Scientist: The target is a BamD-like domain-containing outer membrane lipoprotein from an unclassified Candidatus Omnitrophota bacterium: MRMRVWIILTGWLLFVPASGYAGEVDALYAKALQAARAGRVDFVFMYCNQIDREYPRSRYREQVLFAKGEYFYELPAHALAKEAFEKVLEEYPQSPAKLFVLSYLHKIAEAEGKAESIERFRKEILTLRQVGLVFKETKEYNYSSPFYRSYRAVFYIDKVEFYRGGELFAAVSQ

The starting nanobody, numbered sequentially, is: EVQLVESGGGVVQPGGSLRLSCVASRITFHGYAFAWYRQTPGNQRDWLATIFPGNIIFYADSVKGRFTVSRDNAKNTVYLQMNSLRPEDTALYYCRDPGYGYWGQGTLVTVSS

Modelled complex:
């Protein structure tokens, strides 16, 4: 049940949407989480797309964009997946999902046969590896998306390996 | 058990139009998403479009502007209107419920002179 607070003051006869809108976007996100637990991948997308469309400045935008990218990739709809993933990089350059967004964009570039893009994403991934290795031969990064998958990246001296749900998804070498 | 039945396929000349139908049974139609795919021999199925409740629609770039998806909840039917058809649109066309993963049997479209 959505809590609505009506504040009616002289000169303030307005629908006060703030708590209603905040409650509404939280309810949509909760529905997406419920759909994910039920294995309804299409309903996860539907609620995420509604949040993106109706509440584009919500606190969930980063997670929503990543989830849309994940969904479109599996269709596959690579152009739409690329668009969503690129928005994550542009709007959230410090996203904990950044490595995994780059792995998707690299895979999309490979599928599209775009050599310049393949090389660009490879270099970005390897640069993150150089920064991430400090006095070690390996380092791991983990990310669990809210709705679909868990991810792991492993940095080696000469490569990066990406795993989705425990399976090798992508690899880039020096 | 959900059943999806495609129809409306046939032979058409380049530049022609065709409307495919997908009738869904044994489900509450208006609460579901539906997608169209096509397949040529030896290839994986290509996604073409998805229509969600509330008439929210996404298209593959390859068909955007030429193909239109619609739904008629009273008839439990999803449509694919195909315009400006090309020989490369020749394929077996499938309707799918992405949520449950059911496929129809497919309907053949042949675009040739």
């Amino acid at each position: 049940m959505r809590m609505r607070v009506w504040i009616i003051l002289t000169g303030w006869l307005l629908f006060v949407p703030a708590s209603g809108y905040a409650g509404e976007v939280d309810a949509l996100y909760a529905k997406a989480l419920q759909a994910a637990r039920a294995g309804r991948v299409d309903f996860v997308f539907m609620y995420c797309n509604q949040i993106d469309r109706e509440y584009p400045r919500s606190r969930y935008r980063e997670q929503v964009l990543f989830a849309k990218g994940e969904y479109f990739y599996e269709l596959p709809a690579h152009a739409l997946a690329k668009e969503a993933f690129e928005k994550v990089l542009e709007e959230y350059p410090q996203s904990p999902a950044k490595l995994f967004v780059l792995s998707y964009l690299h895979k999309i570039a490979e599928a599209e046969g775009k050599a310049e893009s393949i090389e660009r994403f490879r270099k970005e991934i390897l640069t993150l590896r150089q920064v991430g290795l400090v006095f070690k031969e390996t380092k791991e990064y983990n990310y669990s998306s809210p709705f679909y998958r868990s991810y792991r990246a492993v940095f080696y001296i000469d490569k990066v390996e990406f795993y989705r749900g425990g399976e090798l998804f992508a690899a880039v070498s020096q | 058990e959900v059943q999806l039945v495609e129809s409306g396929g046939g032979v058409v000349q380049p530049g022609g139009s065709l409307r495919l139908s997908c009738v869904a049974s044994r489900i509450t139609f208006h609460g579901y998403a539906f997608a169209w795919y096509r397949q040529t021999p030896g290839n994986q199925r290509d996604w073409l479009a998805t229509i969600f409740p509330g008439n929210i629609i996404f298209y593959a770039d390859s068909v955007k502007g030429r193909f239109t998806v619609s739904r008629d909840n009273a008839k439990n039917t999803v449509y694919l209107q195909m315009n400006s058809l090309r020989p490369e649109d020749t394929a077996l066309y499938y309707c799918r419920d992405p949520g449950y993963g059911y496929w129809g049997q497919g309907t053949l479209v042949t675009v040739s002179s």

Where does it sit?

Colleague: On a mostly helical patch. Its CDR2 residues F52, P53 and F58 cover the target's F45, M46, Y71 and F72, while framework W47 rests on target L75, A77 and L80. CDR3 lies near target R40 and D42. All structures and binding changes here are computed, not measured.

Scientist: What's the predicted verdict on F58M/P98L?

Colleague: Weaker binding. F58 packs against the target's F45, N49 and F72, while P98 in CDR3 only grazes the target. The variant has no reliable pose, so losing the aromatic ring is just one possible cause.

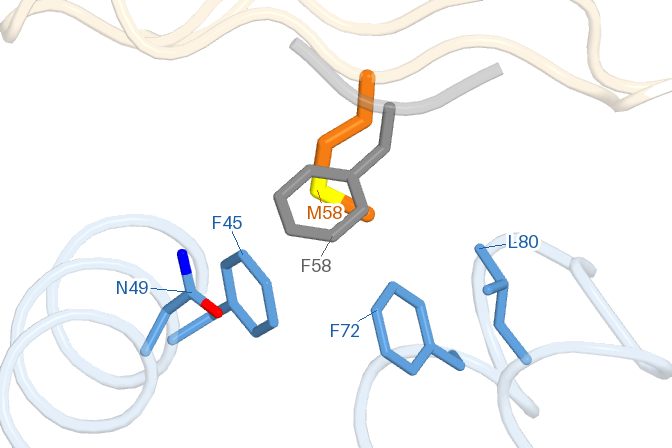
F58M beside target F45, N49, F72 and L80, with the old side chain gray, the new orange and the target blue. Dashes in these pictures mark polar contacts in a single prediction; the discussion ignores those that don't recur across predictions.

Scientist: Is G31L/G54D expected to weaken binding?

Colleague: No, it strengthens it greatly, and becomes the current lead. In CDR1, leucine packs on target F43, which glycine hardly reaches. In CDR2, D54 adds contact with target M46 and a salt bridge to target R53. Either edit could be responsible.

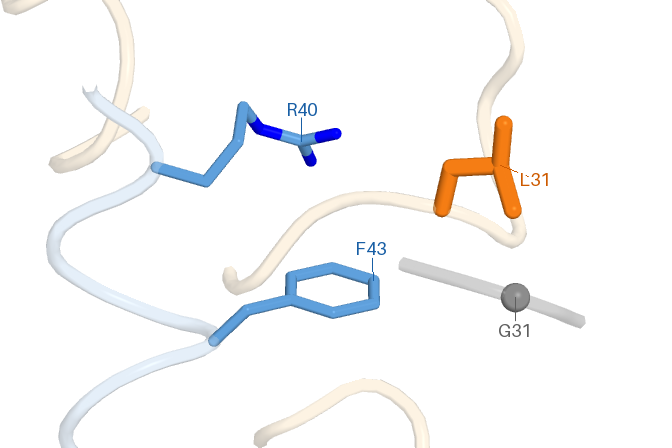
G31L with target R40 and F43.

Scientist: Does N55D/I56L/F58Y make the modelled binder stickier?

Colleague: No, far less sticky. Position 55 stays out of contact, and L56 loosens isoleucine's packing on target R53. Y58 gains a hydrogen bond to target N49, but the binder's A33 loses its backbone bond to target D42.

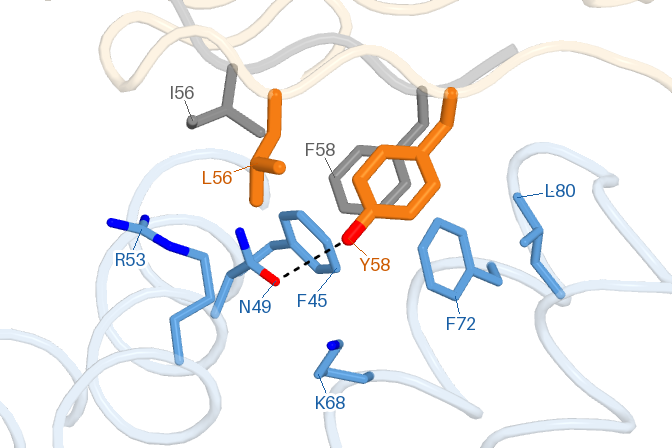
F58Y and I56L near target F45, N49, R53 and F72.

Scientist: Suppose I say L31I/Y59W/G99A would impair recognition. True?

Colleague: Not true; predicted recognition stays steady. Isoleucine covers target F43 as leucine does, W59 merely brushes target L80, and A99 remains marginal. The current lead stays.

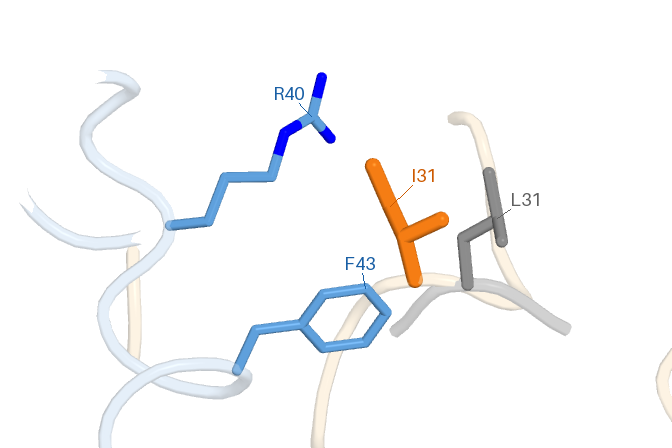
L31I with target R40 and F43.

Scientist: What's the verdict on L31E/D54N?

Colleague: No real predicted change. E31 still packs on target F43 and adds a salt bridge and backbone bond to target R40. Neutral N54 loses the bridge to target R53, and binder A33 loses its bond. Gains and losses may cancel.

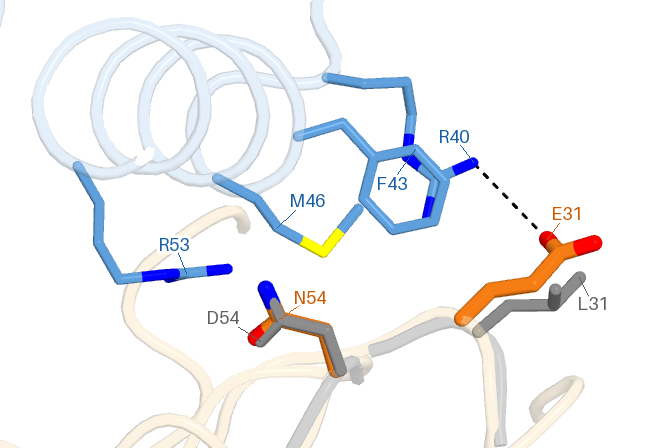
L31E and D54N with target R40, F43, M46 and R53.

Scientist: Does L31D/G99Q weaken predicted binding?

Colleague: No, it strengthens it, making this the current lead. D31 trades packing on target F43 for a backbone bond to target R40. Unlike glycine, Q99 reaches far enough to hydrogen-bond the backbone of target G39 and V41 and pack on R40, which plausibly helps.

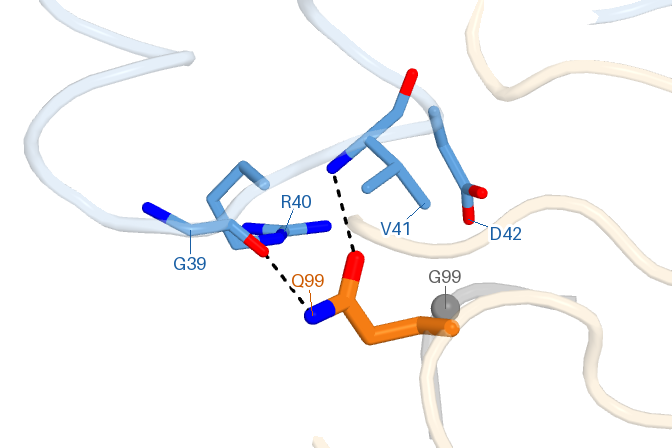
G99Q with target G39, R40, V41 and D42.

Scientist: Is I56L/F58G expected to be stickier?

Colleague: No, much less sticky, with no dependable pose. Glycine removes the ring lying against target F45, N49, F72 and L80, probably leaving a hole. L56 may contribute too.

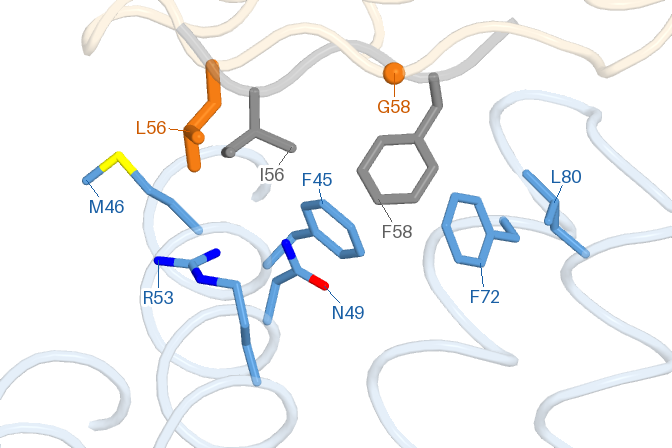
F58G and I56L near target F45, R53, F72 and L80.

Scientist: T50F/P53W/D54Y would impair recognition. True?

Colleague: Not true; it holds steady in the prediction. F50 now packs on target F45, Y71 and L75, but binder F52 loses the first two. W53 keeps proline's partners, and Y54 loses contact. The added bulk seems only to redistribute packing, and isn't kept.

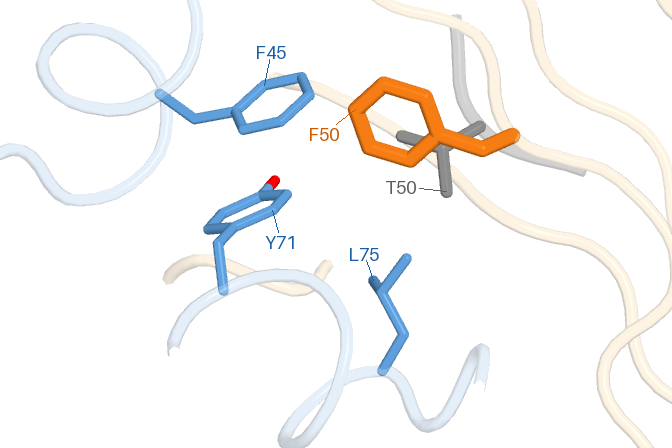
T50F with target F45, Y71 and L75.

Scientist: How does H30D/A33G/F58Y come out?

Colleague: Weaker predicted binding. Position 30 has no stable contact either way. G33 loses alanine's packing and backbone bond to target D42, and binder D54 loses its salt bridge. Y58 again bonds to target N49, apparently without compensating.

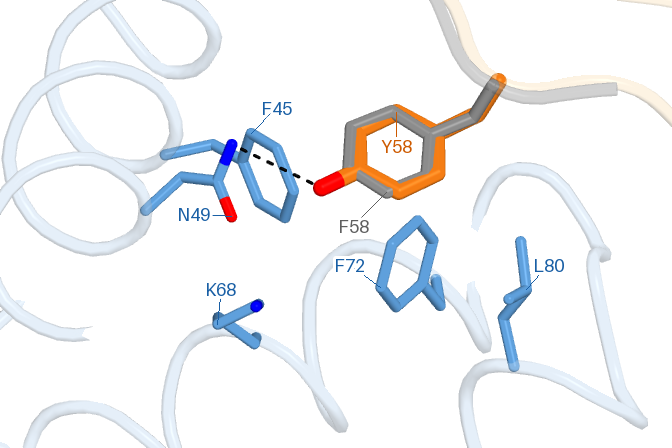
F58Y near target F45, N49, F72 and L80.

Scientist: Should we expect D31E/F52W/D54I to weaken binding?

Colleague: Yes, severely. E31 adds a salt bridge to target R40, and W52 spreads onto target D42 and M46. However, I54 cannot pair with target R53, and binder P53 slips off target F43. The larger ring may displace its neighbours.

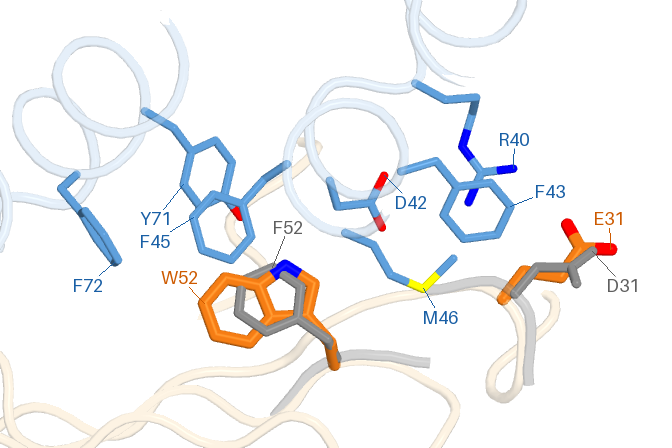
F52W and D31E near target R40, D42, F45, M46 and Y71.

Scientist: Does D31L/P98T/G101N make it stickier?

Colleague: Yes, it's predicted to be stickier, and becomes the current lead. L31 regains target F43 while keeping the backbone bond to R40. Threonine supplies a hydroxyl that proline lacks, and T98 hydrogen-bonds to target D42. N101 makes no stable contact, while binder Y37 and R96 engage target L75. The credit can't be divided.

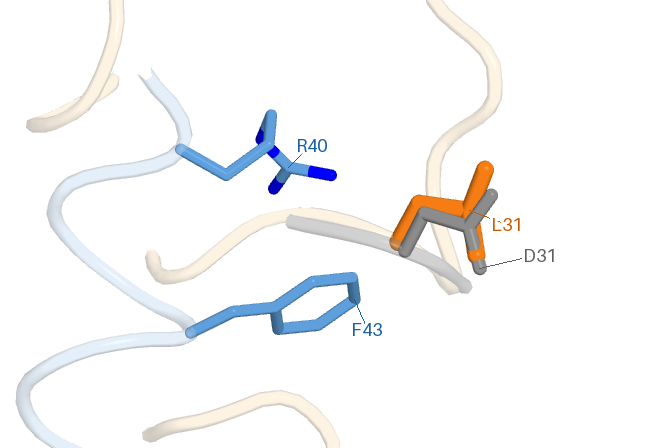
D31L with target R40 and F43.

Scientist: L31M/D54L/F58W would impair recognition. True?

Colleague: True, predicted recognition is badly impaired. M31 leaves target F43, L54 leaves target M46, and W58 loses target N49. Binder A33's bond also goes. These residues are all hydrophobic, so shape may be the problem.

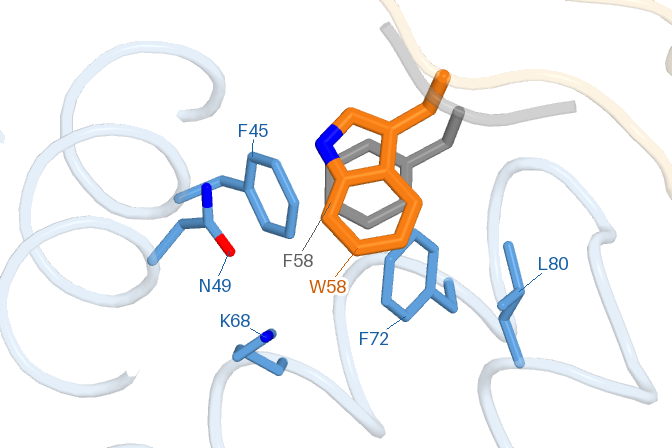
F58W near target F45, N49, F72 and L80.

Scientist: What's the verdict on F58I/R96H?

Colleague: Much weaker predicted binding. Of phenylalanine's partners, I58 retains only target F72, suggesting a branched chain can't span this surface. In CDR3, the shorter H96 loses arginine's bond to the backbone of target L75.

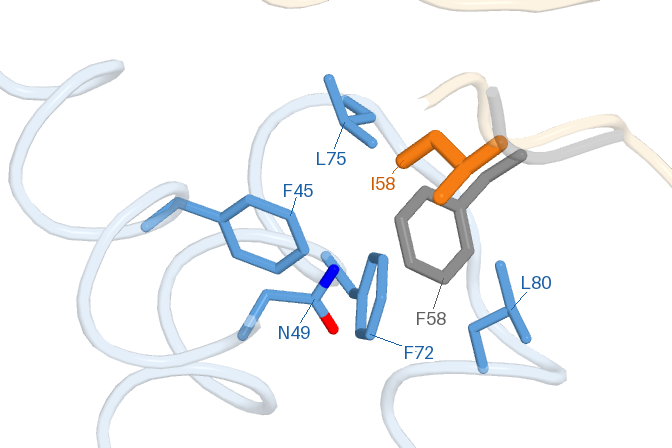
F58I with target F45, N49, F72, L75 and L80.

Scientist: Does Y59M/Q99M weaken modelled binding?

Colleague: Yes, it does. M59 gives up only a faint touch on target L80. M99 still packs on target R40 and gains a backbone bond to D42, but lacks the amide that bonds target G39 and V41, the likelier cost. Binder A33 and R96 also lose their bonds.

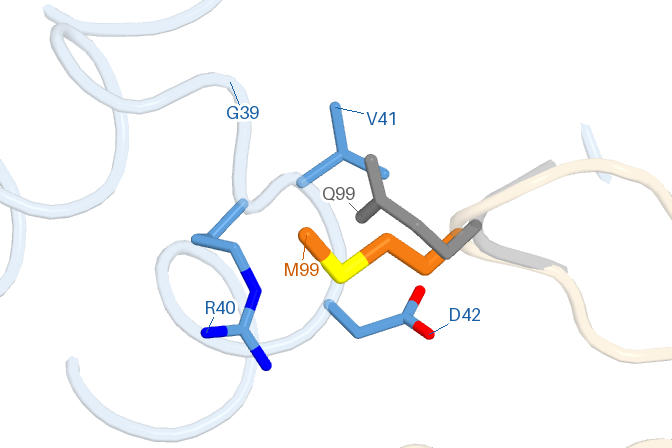
Q99M with target G39, R40, V41 and D42.

Scientist: Is Y32W/A33R/F52K any stickier?

Colleague: No, it's predicted to be far less sticky, with no trustworthy pose. In the current lead, Y32 rests on target R40, A33 sits against target D42, and F52 covers target F45 and Y71. Long charged chains may fit neither that tight spot nor that aromatic surface.

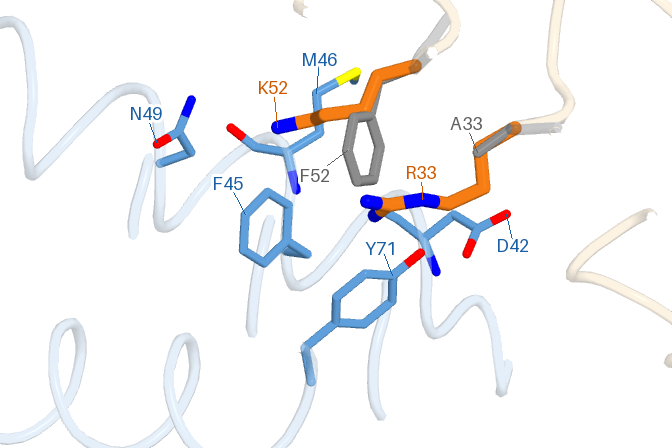
A33R and F52K, laid onto the earlier design's pose, near target D42, F45 and Y71.

Scientist: A33K/P53L/T98V would impair recognition. True?

Colleague: True, and heavily so in the prediction, again without a reliable pose. Lysine might complement target D42 but probably lacks room. Valine removes the hydroxyl that bonds D42, and L53 replaces a proline packed on target F43 and M46.

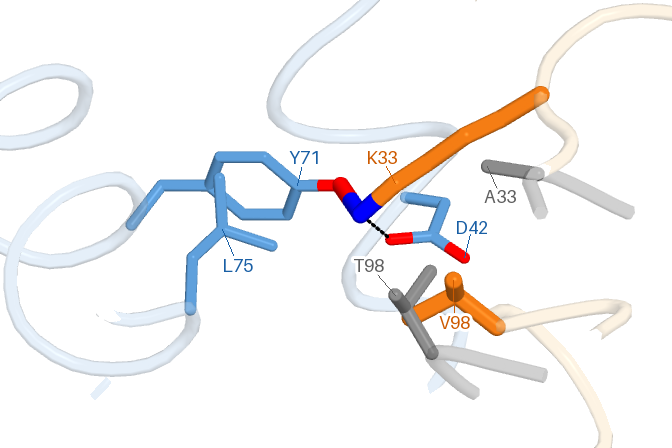
A33K and T98V with target D42, Y71 and L75.

Scientist: What's the call on L31N/P53A?

Colleague: No real predicted change, so the current lead stays. N31 preserves leucine's contacts with target R40 and F43. A53 keeps target M46 but loses F43, and binder R96 loses its bond. Both positions seem tolerant.

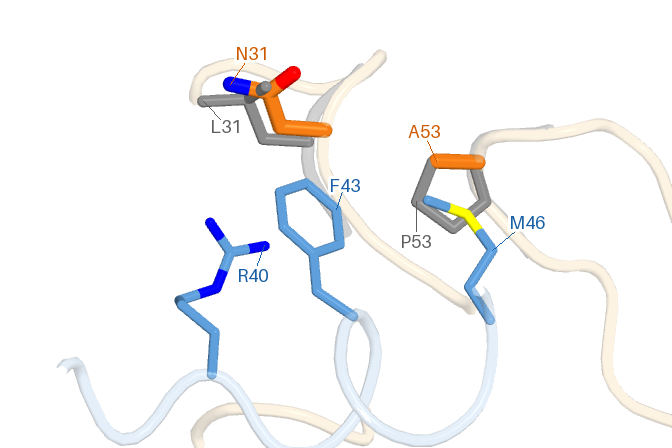
L31N and P53A with target R40, F43 and M46.

Scientist: Does F52W/D54F weaken predicted binding?

Colleague: Yes, greatly. W52 adds packing on target D42 and M46 and a hydrogen bond to Y71, while F54 touches M46 as aspartate does. Those contacts don't explain the drop, though both W52 designs fare badly.

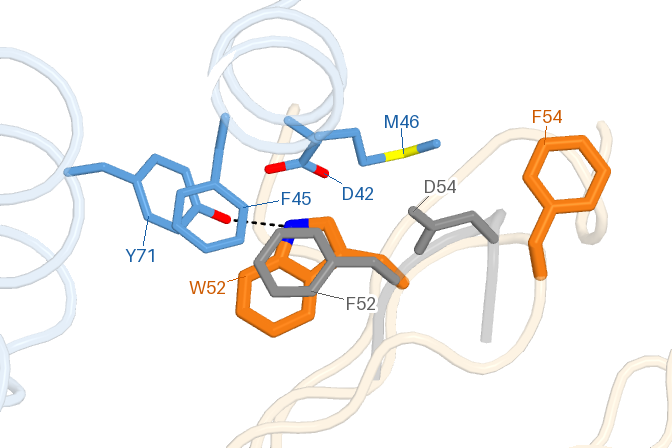
F52W and D54F with target D42, F45, M46 and Y71.

Scientist: Which design is best overall?

Colleague: The one carrying G31L/G54D/P98T/G99Q/G101N, with a confidently modelled interface and far stronger predicted binding than the start: EVQLVESGGGVVQPGGSLRLSCVASRITFHLYAFAWYRQTPGNQRDWLATIFPDNIIFYADSVKGRFTVSRDNAKNTVYLQMNSLRPEDTALYYCRDTQYNYWGQGTLVTVSS

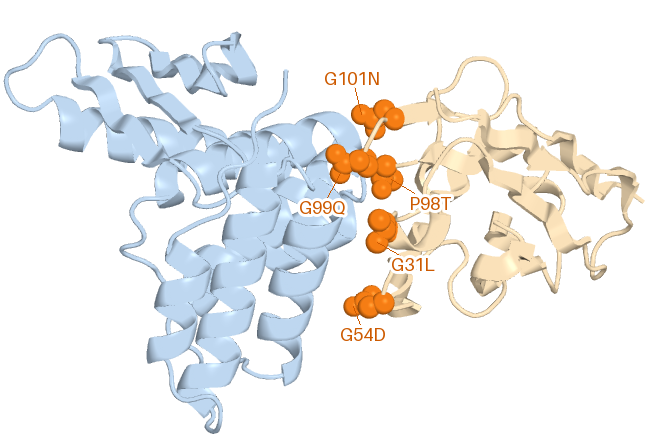
The final complex, with the target pale blue, the binder pale orange and side chains that differ from the start as orange spheres.

Scientist: So what does this target want from a binder?

Colleague: The predictions favor a hydrophobic core with a polar rim. The core uses binder F52 on target F45 and Y71, F58 on target F45, F72 and L80, and Y37 and W47 around target L75. Binder I56 packs on target R53.

At the rim, they favor a small alanine at binder 33 and a hydroxyl at 98, both against target D42. Glutamine at 99 and arginine at 96 bond to the target's backbone. Binder 31 accepts varied side chains near target R40 and F43, and 53 is also flexible. D54 touches target M46, but its salt bridge is absent from the final model and seems dispensable.

Avoid replacing either phenylalanine or putting long charged chains at 33. Every such design fares worse, although each carries other edits, so these preferences remain inferences.